# Nanobody against a STAS/SEC14 domain-containing protein: single-replacement series

The target was a STAS/SEC14 domain-containing protein from Colwelliaceae, and the sequence below may be one domain of it. The binder was a nanobody of 114 residues. Every structure and every binding effect described here was computed, and none was measured. Residues are numbered sequentially along each chain, so the antibody numbers follow no standard scheme.

Target sequence: MQKHGHYHIEVIGNILISRFYGAWNYEQTKAYQEQVKLEAADIISSPWARIVDLSQWEGGGEETIAPLLMLQKWSEQHNCQFVIFVNPPLVPAFMLEKYGDPYGDYKVVDSIAEAISWAKSCLAK

Starting binder sequence: QVQLVESGGGLVQAEGSLRLSCLVSGDISSVIFMGWYRQAPGKQREFVARIFSDGWTNYADSVRGRFTISKDNSKKTLYLQMGSLQPEDTAVYYCRLRQGTVYWGQGTQVTVSS

A model of the two together, with the target as the first chain:
Amino acid sequence: MQKHGHYHIEVIGNILISRFYGAWNYEQTKAYQEQVKLEAADIISSPWARIVDLSQWEGGGEETIAPLLMLQKWSEQHNCQFVIFVNPPLVPAFMLEKYGDPYGDYKVVDSIAEAISWAKSCLAK
Amino acid sequence: QVQLVESGGGLVQAEGSLRLSCLVSGDISSVIFMGWYRQAPGKQREFVARIFSDGWTNYADSVRGRFTISKDNSKKTLYLQMGSLQPEDTAVYYCRLRQGTVYWGQGTQVTVSS
């Protein structure tokens, strides 16, 4: 099985920032899912948000869809108010049609700097 | 304890139009995302459209180009303008918002006959 990308997670205040790199498989997606839960543990008691930078992500196979949707659902159930995707591929429409459950509240932007600025503004309210 | 009340549903012939309204009991100017979802008999609830506080919108592929979401903060109302309706659009339509907690309306029935 090929080595399948990596991620970097950073928490700034009540914002969890993930950067995706390379092509992912199921095993990497599950590892990311578990690491998000660990990194978010101290902020889930209050309103928080996720930023997912997909600028350098080369995508994942169909096997990555279910765990990513499960992570989205977990986030919503634990006070995540919204997600900002930076430069996502067009795959989100396919996921909505195939799996039926819509994504939670999200916005798409073109840069990580814009995503951070927007998220800080919305959470400060 | 935000309440959402949908209206404007009904029976309409294919290719027809309807405008749904969702009246919110509280101020919506601070609500970051509002949206419409629908559920046909025997199917899971699915996303239709969302609007962000700055006017950014997103639509399901199945309705893109036919439906338009909008809001009026002064009237505390979210709208869904539905055009070129098809029998596949038959469903109960729900409005949704998050203000800490997610709130759903009770839904309004839209039935599109051939």
């Amino acid at each position: 099985m090929q080595k399948h990308g990596h991620y970097h997670i950073e928490v700034i205040g009540n914002i969890l920032i993930s950067r995706f790199y390379g092509a992912w498989n199921y095993e990497q997606t599950k590892a990311y899912q578990e690491q998000v839960k660990l990194e978010a543990a101290d902020i889930i008691s209050s309103p928080w948000a996720r930023i997912v930078d997909l600028s350098q992500w080369e995508g994942g196979g169909e096997e990555t869809i279910a765990p990513l949707l499960m992570l989205q659902k977990w986030s919503e159930q634990h006070n995540c108010q919204f997600v900002i995707f930076v430069n996502p591929p067009l795959v989100p429409a396919f996921m909505l049609e195939k799996y039926g459950d819509p994504y939670g509240d999200y916005k798409v932007v073109d840069s990580i700097a814009e995503a951070i600025s927007w998220a800080k503004s919305c959470l400060a309210k | 304890q935000v309440q959402l009340v949908e209206s404007g549903g009904g029976l309409v012939q294919a290719e027809g139009s309807l405008r749904l309204s969702c009246l919110v009991s509280g101020d919506i100017s601070s609500v970051i995302f509002m949206g419409w979802y629908r559920q046909a008999p025997g199917k899971q609830r699915e996303f239709v459209a969302r609007i962000f506080s700055d006017g950014w919108t997103n639509y399901a592929d199945s309705v893109r180009g036919r439906f338009t979401i909008s809001k009026d903060n002064s009237k505390k109302t979210l709208y869904l303008q539905m055009g070129s309706l098809q029998p596949e659009d038959t469903a109960v339509y729900y409005c949704r918002l998050r203000q800490g907690t997610v709130y759903w309306g009770q839904g309004t029935q839209v039935t599109v006959s051939s």

## The site and the starting interface

The modelled site on the target combined a strand (Tyr106, Lys107, Val108), a neighboring loop with Gly104 and the acidic Asp105, another loop around Gln81 and Phe82, and a helix offering Trp118 and Cys122. It was therefore partly aromatic and greasy, and partly charged.

In the starting model, the binder's CDR1 placed Ile32 against Phe82, Trp118 and Cys122, and Phe33 against Phe82, Asp105, Tyr106 and Lys107. In CDR2, Arg50 hydrogen-bonded to the backbone of Gly104, Phe52 lay on Lys107, Trp118 and Cys122, Asp54 paired with Lys107, Trp56 covered the strand, and Asn58 hydrogen-bonded to Tyr106. In CDR3, Arg96 and Arg98 both formed salt bridges with Asp105, and Arg98 also rested on Gln81. One flaw was visible: the binder's Asp61 sat near the target's Glu97, which has the same charge.

Each candidate below carried one replacement and was compared with the template, meaning the best design up to that point.

## 1. Candidate R50S

Our calculations indicated that R50S strongly disfavored complex formation with the target, so the template was kept. Arg50, in CDR2, had hydrogen-bonded through its side chain to the backbone of the target's Gly104 and lain against Tyr106. With Ser50, the model no longer gave a dependable placement of the binder. A likely reason is that serine is too short to span the same distance, and it also lacks arginine's positive charge beside an acidic loop.

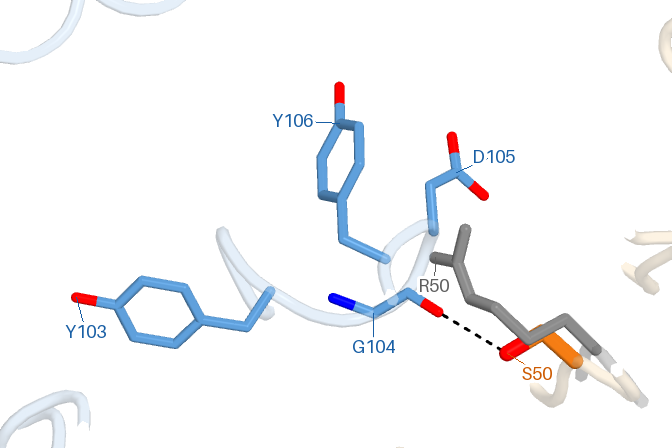
Close-up of R50S, with the old side chain in gray, the new one in orange and target residues Tyr103, Gly104, Asp105 and Tyr106 in blue. Dashes in these pictures mark polar contacts in a single prediction; the discussion ignores those that don't recur across predictions.

## 2. Candidate R50A

Annotation for R50A: predicted to be strongly affinity-reducing. The template again stayed in place. The starting contacts were the same ones, to Gly104 and Tyr106 of the target, and with Ala50 the binding arrangement again could not be modelled reliably. Alanine is small, uncharged and unable to hydrogen-bond through its side chain. Together with the serine result, this suggests that the length and charge of Arg50 mattered, though the two properties were not separated.

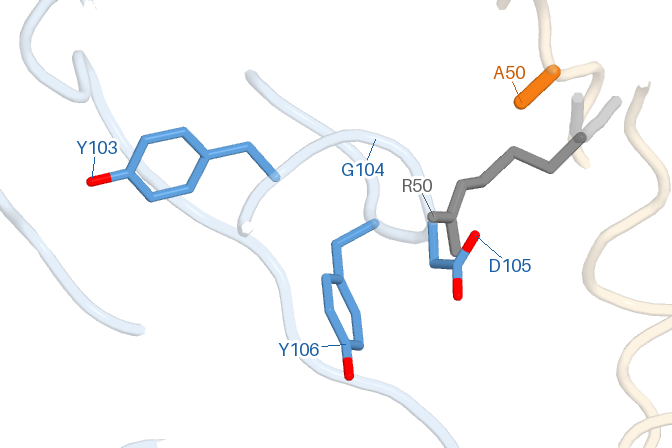
Close-up of R50A, showing target residues Tyr103, Gly104, Asp105 and Tyr106.

## 3. Candidate R98H

For the binder in complex with the target, the R98H variant was predicted to be a strongly affinity-reducing change, and it was not carried forward. Arg98, in CDR3, had rested on the target's Gln81 and formed a salt bridge with Asp105. No trustworthy pose emerged with His98. Histidine is shorter and mostly uncharged at neutral pH, so it was probably a weak substitute for arginine facing an acidic residue.

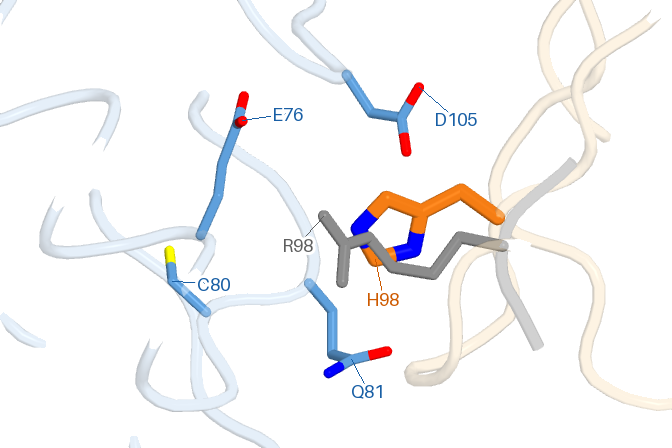
Close-up of R98H, the variant laid onto the earlier design's pose, with target residues Glu76, Cys80, Gln81 and Asp105.

## 4. Candidate I28T

With I28T made, binding of this binder to the target would probably be improved, by a plain margin, and the candidate became the new template. Residue 28, in CDR1, had no steady contact with the target either as isoleucine or as threonine, so the effect was not explained by direct contact.

The changes appeared elsewhere. Arg50 now formed a salt bridge with the target's Asp105 in place of its packing on Tyr106, and Phe52 gained contact with Tyr106. Phe33 gave up Phe82 and Tyr106. The new charge pairing may have contributed, but how residue 28 brought it about was unclear.

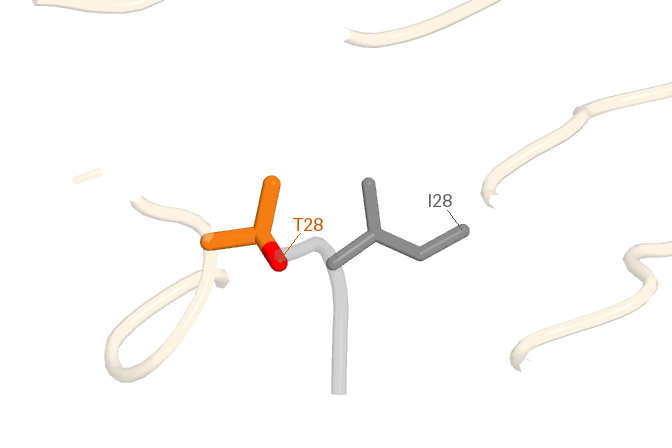
Close-up of I28T, the old binder laid onto the new pose, with no target residue close enough to be drawn.

## 5. Candidate V31T

Engagement of the target by the V31T variant was predicted to wane, and the template, now carrying Thr28, was retained. Val31, also in CDR1, had no steady contact with the target, and neither did Thr31. No contact was recorded as gained or lost elsewhere, so the interface offered no explanation. The result did show that a gain from threonine at one CDR1 position did not carry over to another.

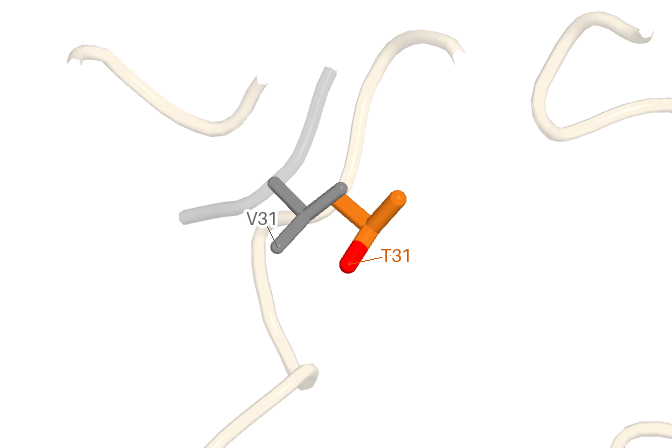
Close-up of V31T, with no target residue close enough to be drawn.

## 6. Candidate R98Q

Our calculations indicated that R98Q disfavored complex formation with the target by a wide margin, leaving the template unchanged. In this template Arg98 packed on the target's Gln81. Glutamine kept a polar side chain of fair length but carried no charge, and the model could not settle on a convincing arrangement. Polarity alone was apparently not enough here, which fits a need for positive charge near Asp105.

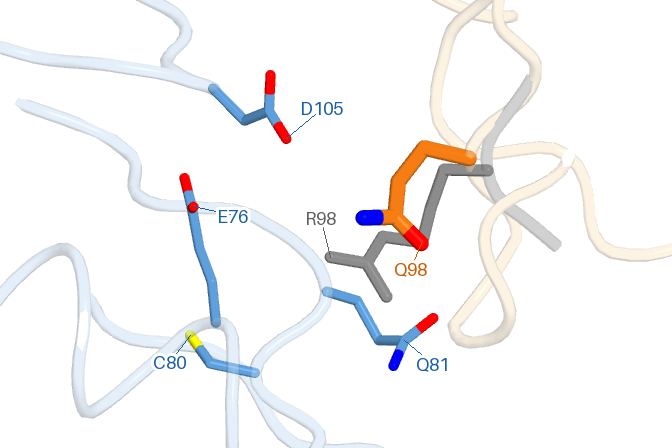
Close-up of R98Q, the variant laid onto the earlier design's pose, with target residues Glu76, Cys80, Gln81 and Asp105.

## 7. Candidate R98Y

Annotation for R98Y: predicted to be affinity-reducing, and severely so. The template stood. Tyrosine offered a large aromatic surface that could in principle have covered the target's Gln81, yet the predicted complex lost its definition. Histidine, glutamine and tyrosine differ in size and shape, but none has arginine's full positive charge, and that shared lack is the simplest reading of all three results.

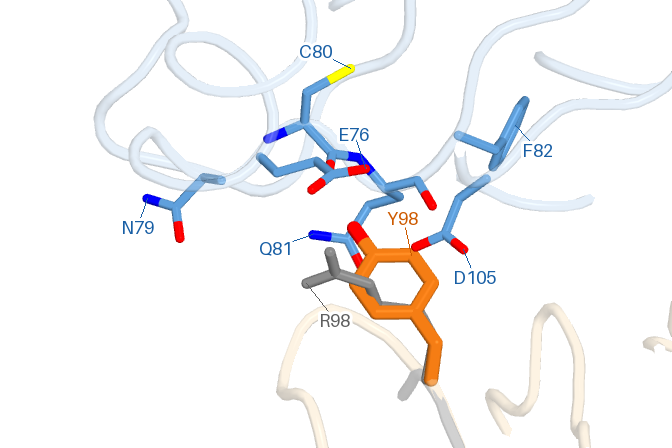
Close-up of R98Y, the variant laid onto the earlier design's pose, with target residues Glu76, Asn79, Cys80, Gln81, Phe82 and Asp105.

## 8. Candidate G100N

For the binder in complex with the target, the G100N variant was predicted to be a heavily affinity-reducing change, and it was set aside. Gly100, in CDR3, had used its own backbone to hydrogen-bond to the target's Gln81. Asn100 kept only a marginal touch on that residue. Two CDR2 contacts also vanished: the salt bridge from Arg50 to Asp105 and the packing of Asp54 on Trp118. The added side chain probably disturbed a close backbone approach.

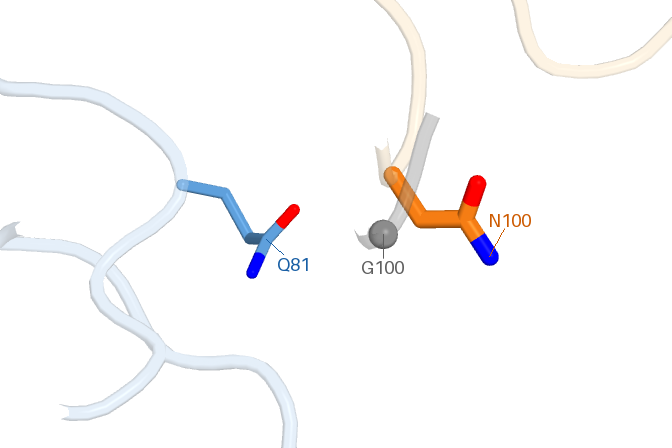
Close-up of G100N, showing target residue Gln81.

## 9. Candidate S30G

With S30G made, binding of this binder to the target would probably be left untouched, and the template was not replaced. Ser30, in CDR1, had only grazed the target's Lys125, and Gly30 did the same. Removing a small polar side chain cost little, presumably because it had contributed little at this edge of the site.

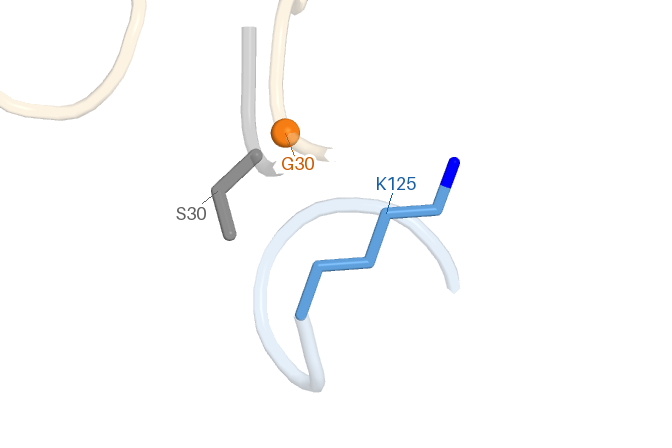
Close-up of S30G, showing target residue Lys125.

## 10. Candidate W56F

Engagement of the target by the W56F variant was predicted to wane, so the template remained. Trp56, in CDR2, had packed on the target's Lys107 and Val108 and hydrogen-bonded through its side chain to the backbone of Val108. Phe56 kept the packing but lost the hydrogen bond, since its side chain has no polar group to form one. The bond from Asn58 to Tyr106 disappeared as well. Losing these two polar contacts plausibly accounts for the drop.

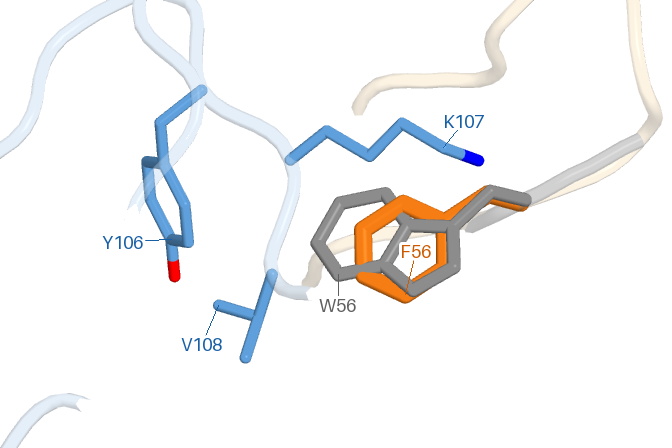
Close-up of W56F, showing target residues Tyr106, Lys107 and Val108.

## 11. Candidate G100D

Our calculations indicated that G100D disfavored complex formation with the target, again by a large margin, and the template was kept. The backbone hydrogen bond from Gly100 to the target's Gln81 was the contact at stake, and with Asp100 no reliable pose was found. Aspartate is close to asparagine in size but adds a negative charge. As both failed in the model, the charge need not be the cause, and the presence of any side chain remained the simpler suspect.

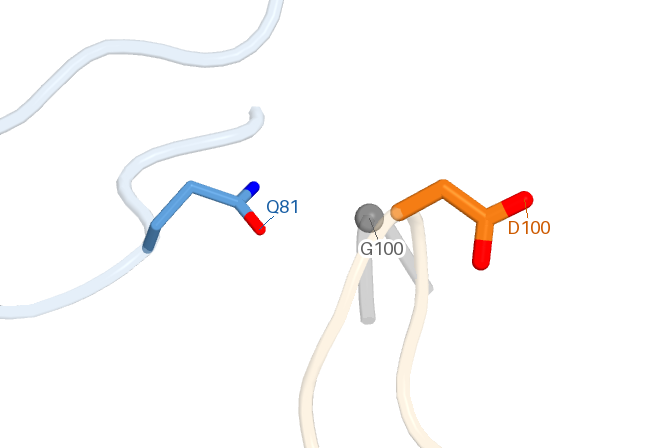
Close-up of G100D, the variant laid onto the earlier design's pose, with target residue Gln81.

## 12. Candidate G100T

Annotation for G100T: predicted to be strongly affinity-reducing. The template did not change. Threonine is uncharged and modest in size, but it is branched and still much bulkier than glycine. The modelled interface became uncertain once more, in keeping with the idea that this point beside the target's Gln81 had little room for a side chain.

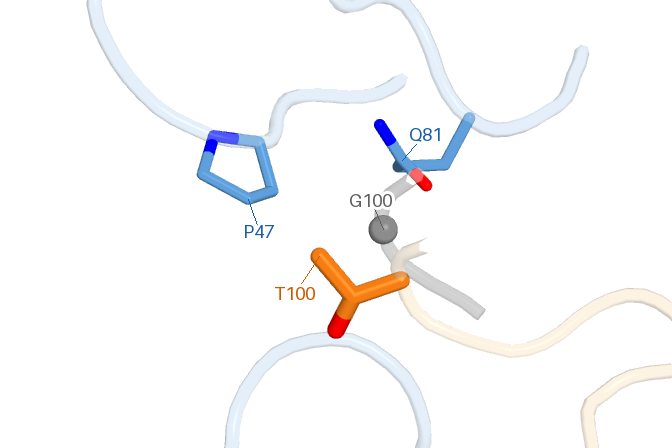
Close-up of G100T, showing target residues Pro47 and Gln81.

## 13. Candidate F52E

For the binder in complex with the target, the F52E variant was predicted to be a severely affinity-reducing change, and the template was retained. Phe52, in CDR2, had packed on the target's Tyr106, Lys107 and Trp118. Glutamate could have been attracted to Lys107, but it could not replace an aromatic surface against Tyr106 and Trp118. That mismatch is a reasonable explanation for the loss of a well-defined complex.

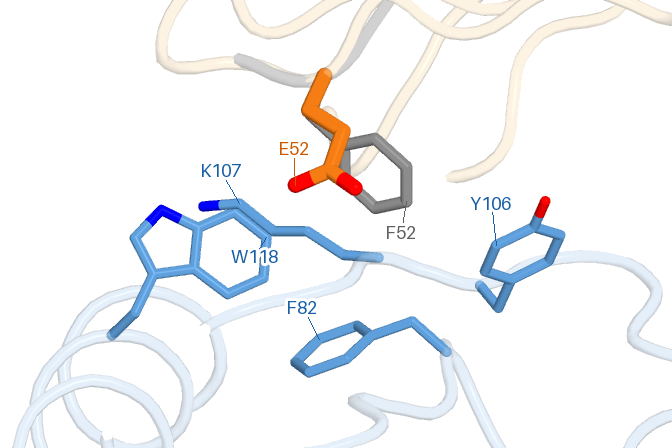
Close-up of F52E, the variant laid onto the earlier design's pose, with target residues Phe82, Tyr106, Lys107 and Trp118.

## 14. Candidate N58F

With N58F made, binding of this binder to the target would probably be compromised, to a plain rather than drastic degree, and the template stayed. Asn58, in CDR2, had hydrogen-bonded to the target's Tyr106, whereas Phe58 packed on it. Arg64 of the binder gained a salt bridge with Glu97, but Arg50 lost its own with Asp105, and Asp54 no longer packed on Trp118. The aromatic contact and the new charge pair apparently did not repay those losses.

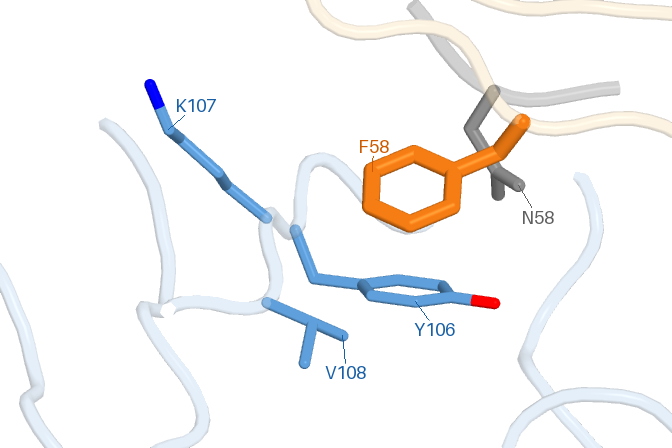
Close-up of N58F, showing target residues Tyr106, Lys107 and Val108.

## 15. Candidate G100F

Engagement of the target by the G100F variant was predicted to wane sharply, and the template was left as it was. Phenylalanine was the largest side chain tried in place of Gly100, and the model gave no dependable binding arrangement. Polar, acidic, branched and aromatic replacements had now all scored poorly here, so bulk beside the target's Gln81 was the feature they shared.

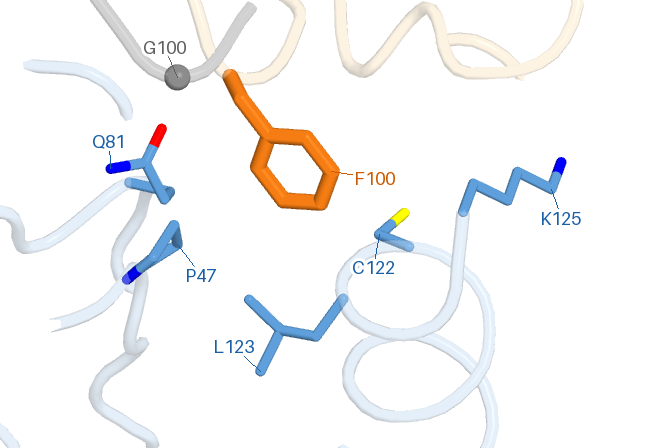
Close-up of G100F, showing target residues Pro47, Gln81, Cys122, Leu123 and Lys125.

## 16. Candidate D54G

Our calculations indicated that D54G very strongly disfavored complex formation with the target, and the template was carried on unaltered. Asp54, in CDR2, had formed a salt bridge with the target's Lys107 and both hydrogen-bonded to and packed on Trp118. Glycine has no side chain to supply any of these, and the predicted pose became unreliable. Loss of the negative charge opposite Lys107 was probably a large part of the effect.

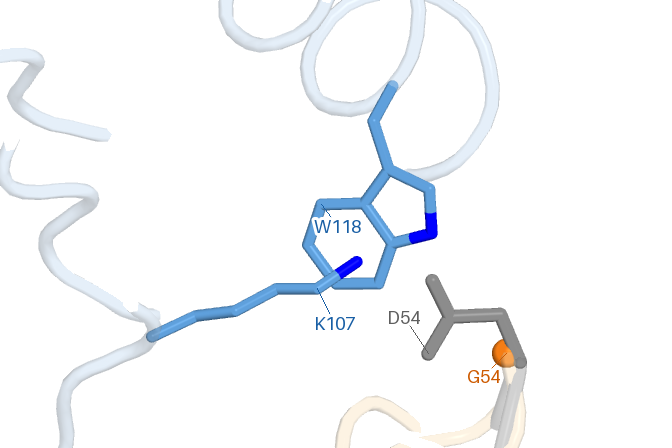
Close-up of D54G, the variant laid onto the earlier design's pose, with target residues Lys107 and Trp118.

## 17. Candidate F33V

Annotation for F33V: predicted to be strongly affinity-enhancing. The candidate became the new template. Phe33, in CDR1, had packed on the target's Asp105, and the smaller Val33 did too, so the contact at this position did not explain the gain.

Around it, Tyr37 gained a hydrogen bond to Asp101, Phe52 reached Asp105, and the Arg98 side chain hydrogen-bonded to the backbone of Gln81. Valine's smaller size may have let these neighbors settle closer to the target, though that remains an inference.

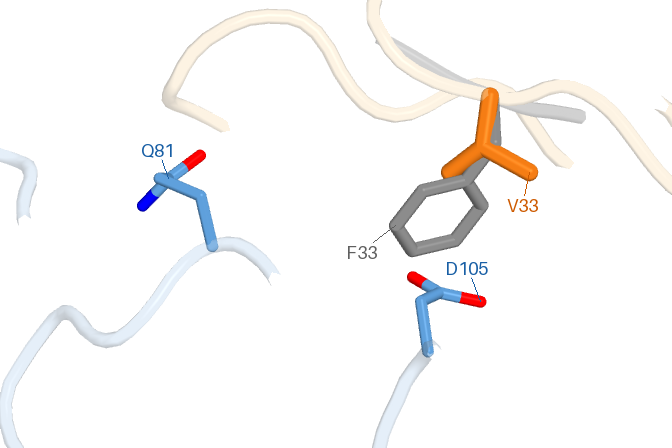
Close-up of F33V, showing target residues Gln81 and Asp105.

## The final design

The best design overall was the starting nanobody with I28T/F33V, predicted to bind far better than the starting binder. Its modelled interface was well defined. Besides the contacts above, Arg50 paired with both Asp101 and Asp105, and Arg96 and Arg98 each paired with Glu76 and Asp105.

Final binder sequence: QVQLVESGGGLVQAEGSLRLSCLVSGDTSSVIVMGWYRQAPGKQREFVARIFSDGWTNYADSVRGRFTISKDNSKKTLYLQMGSLQPEDTAVYYCRLRQGTVYWGQGTQVTVSS

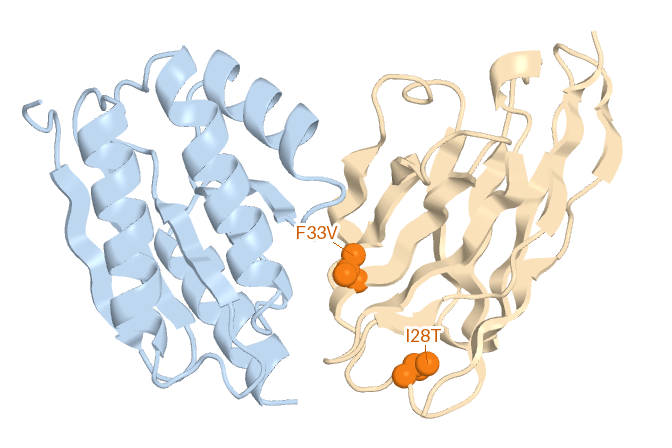
The whole final complex, with the target in pale blue, the binder in pale orange and the side chains that differ from the start as orange spheres.

## What this target wants from a binder

The predictions favored positive charge facing the target's acidic patch of Glu76, Asp101 and Asp105. Arginine was needed at 50 and 98, where every uncharged or mostly uncharged replacement did badly. Arg96 appeared to play a similar part but was never varied. Opposite Lys107, the predictions favored an acidic side chain at 54.

Against Tyr106, Lys107 and Trp118, position 52 called for an aromatic side chain rather than an acidic one. Position 56 favored tryptophan, which combined packing with a hydrogen bond, over phenylalanine, and position 58 favored asparagine over a greasy ring. Position 100 was best left as glycine, since all four side chains tried there were strongly disfavored.

In CDR1, valine was preferred to phenylalanine at 33 and threonine to isoleucine at 28, both for reasons the direct contacts did not settle. Valine was better kept at 31, while 30 tolerated glycine. The main things to avoid were removing charge from the arginines or Asp54, and adding bulk at Gly100.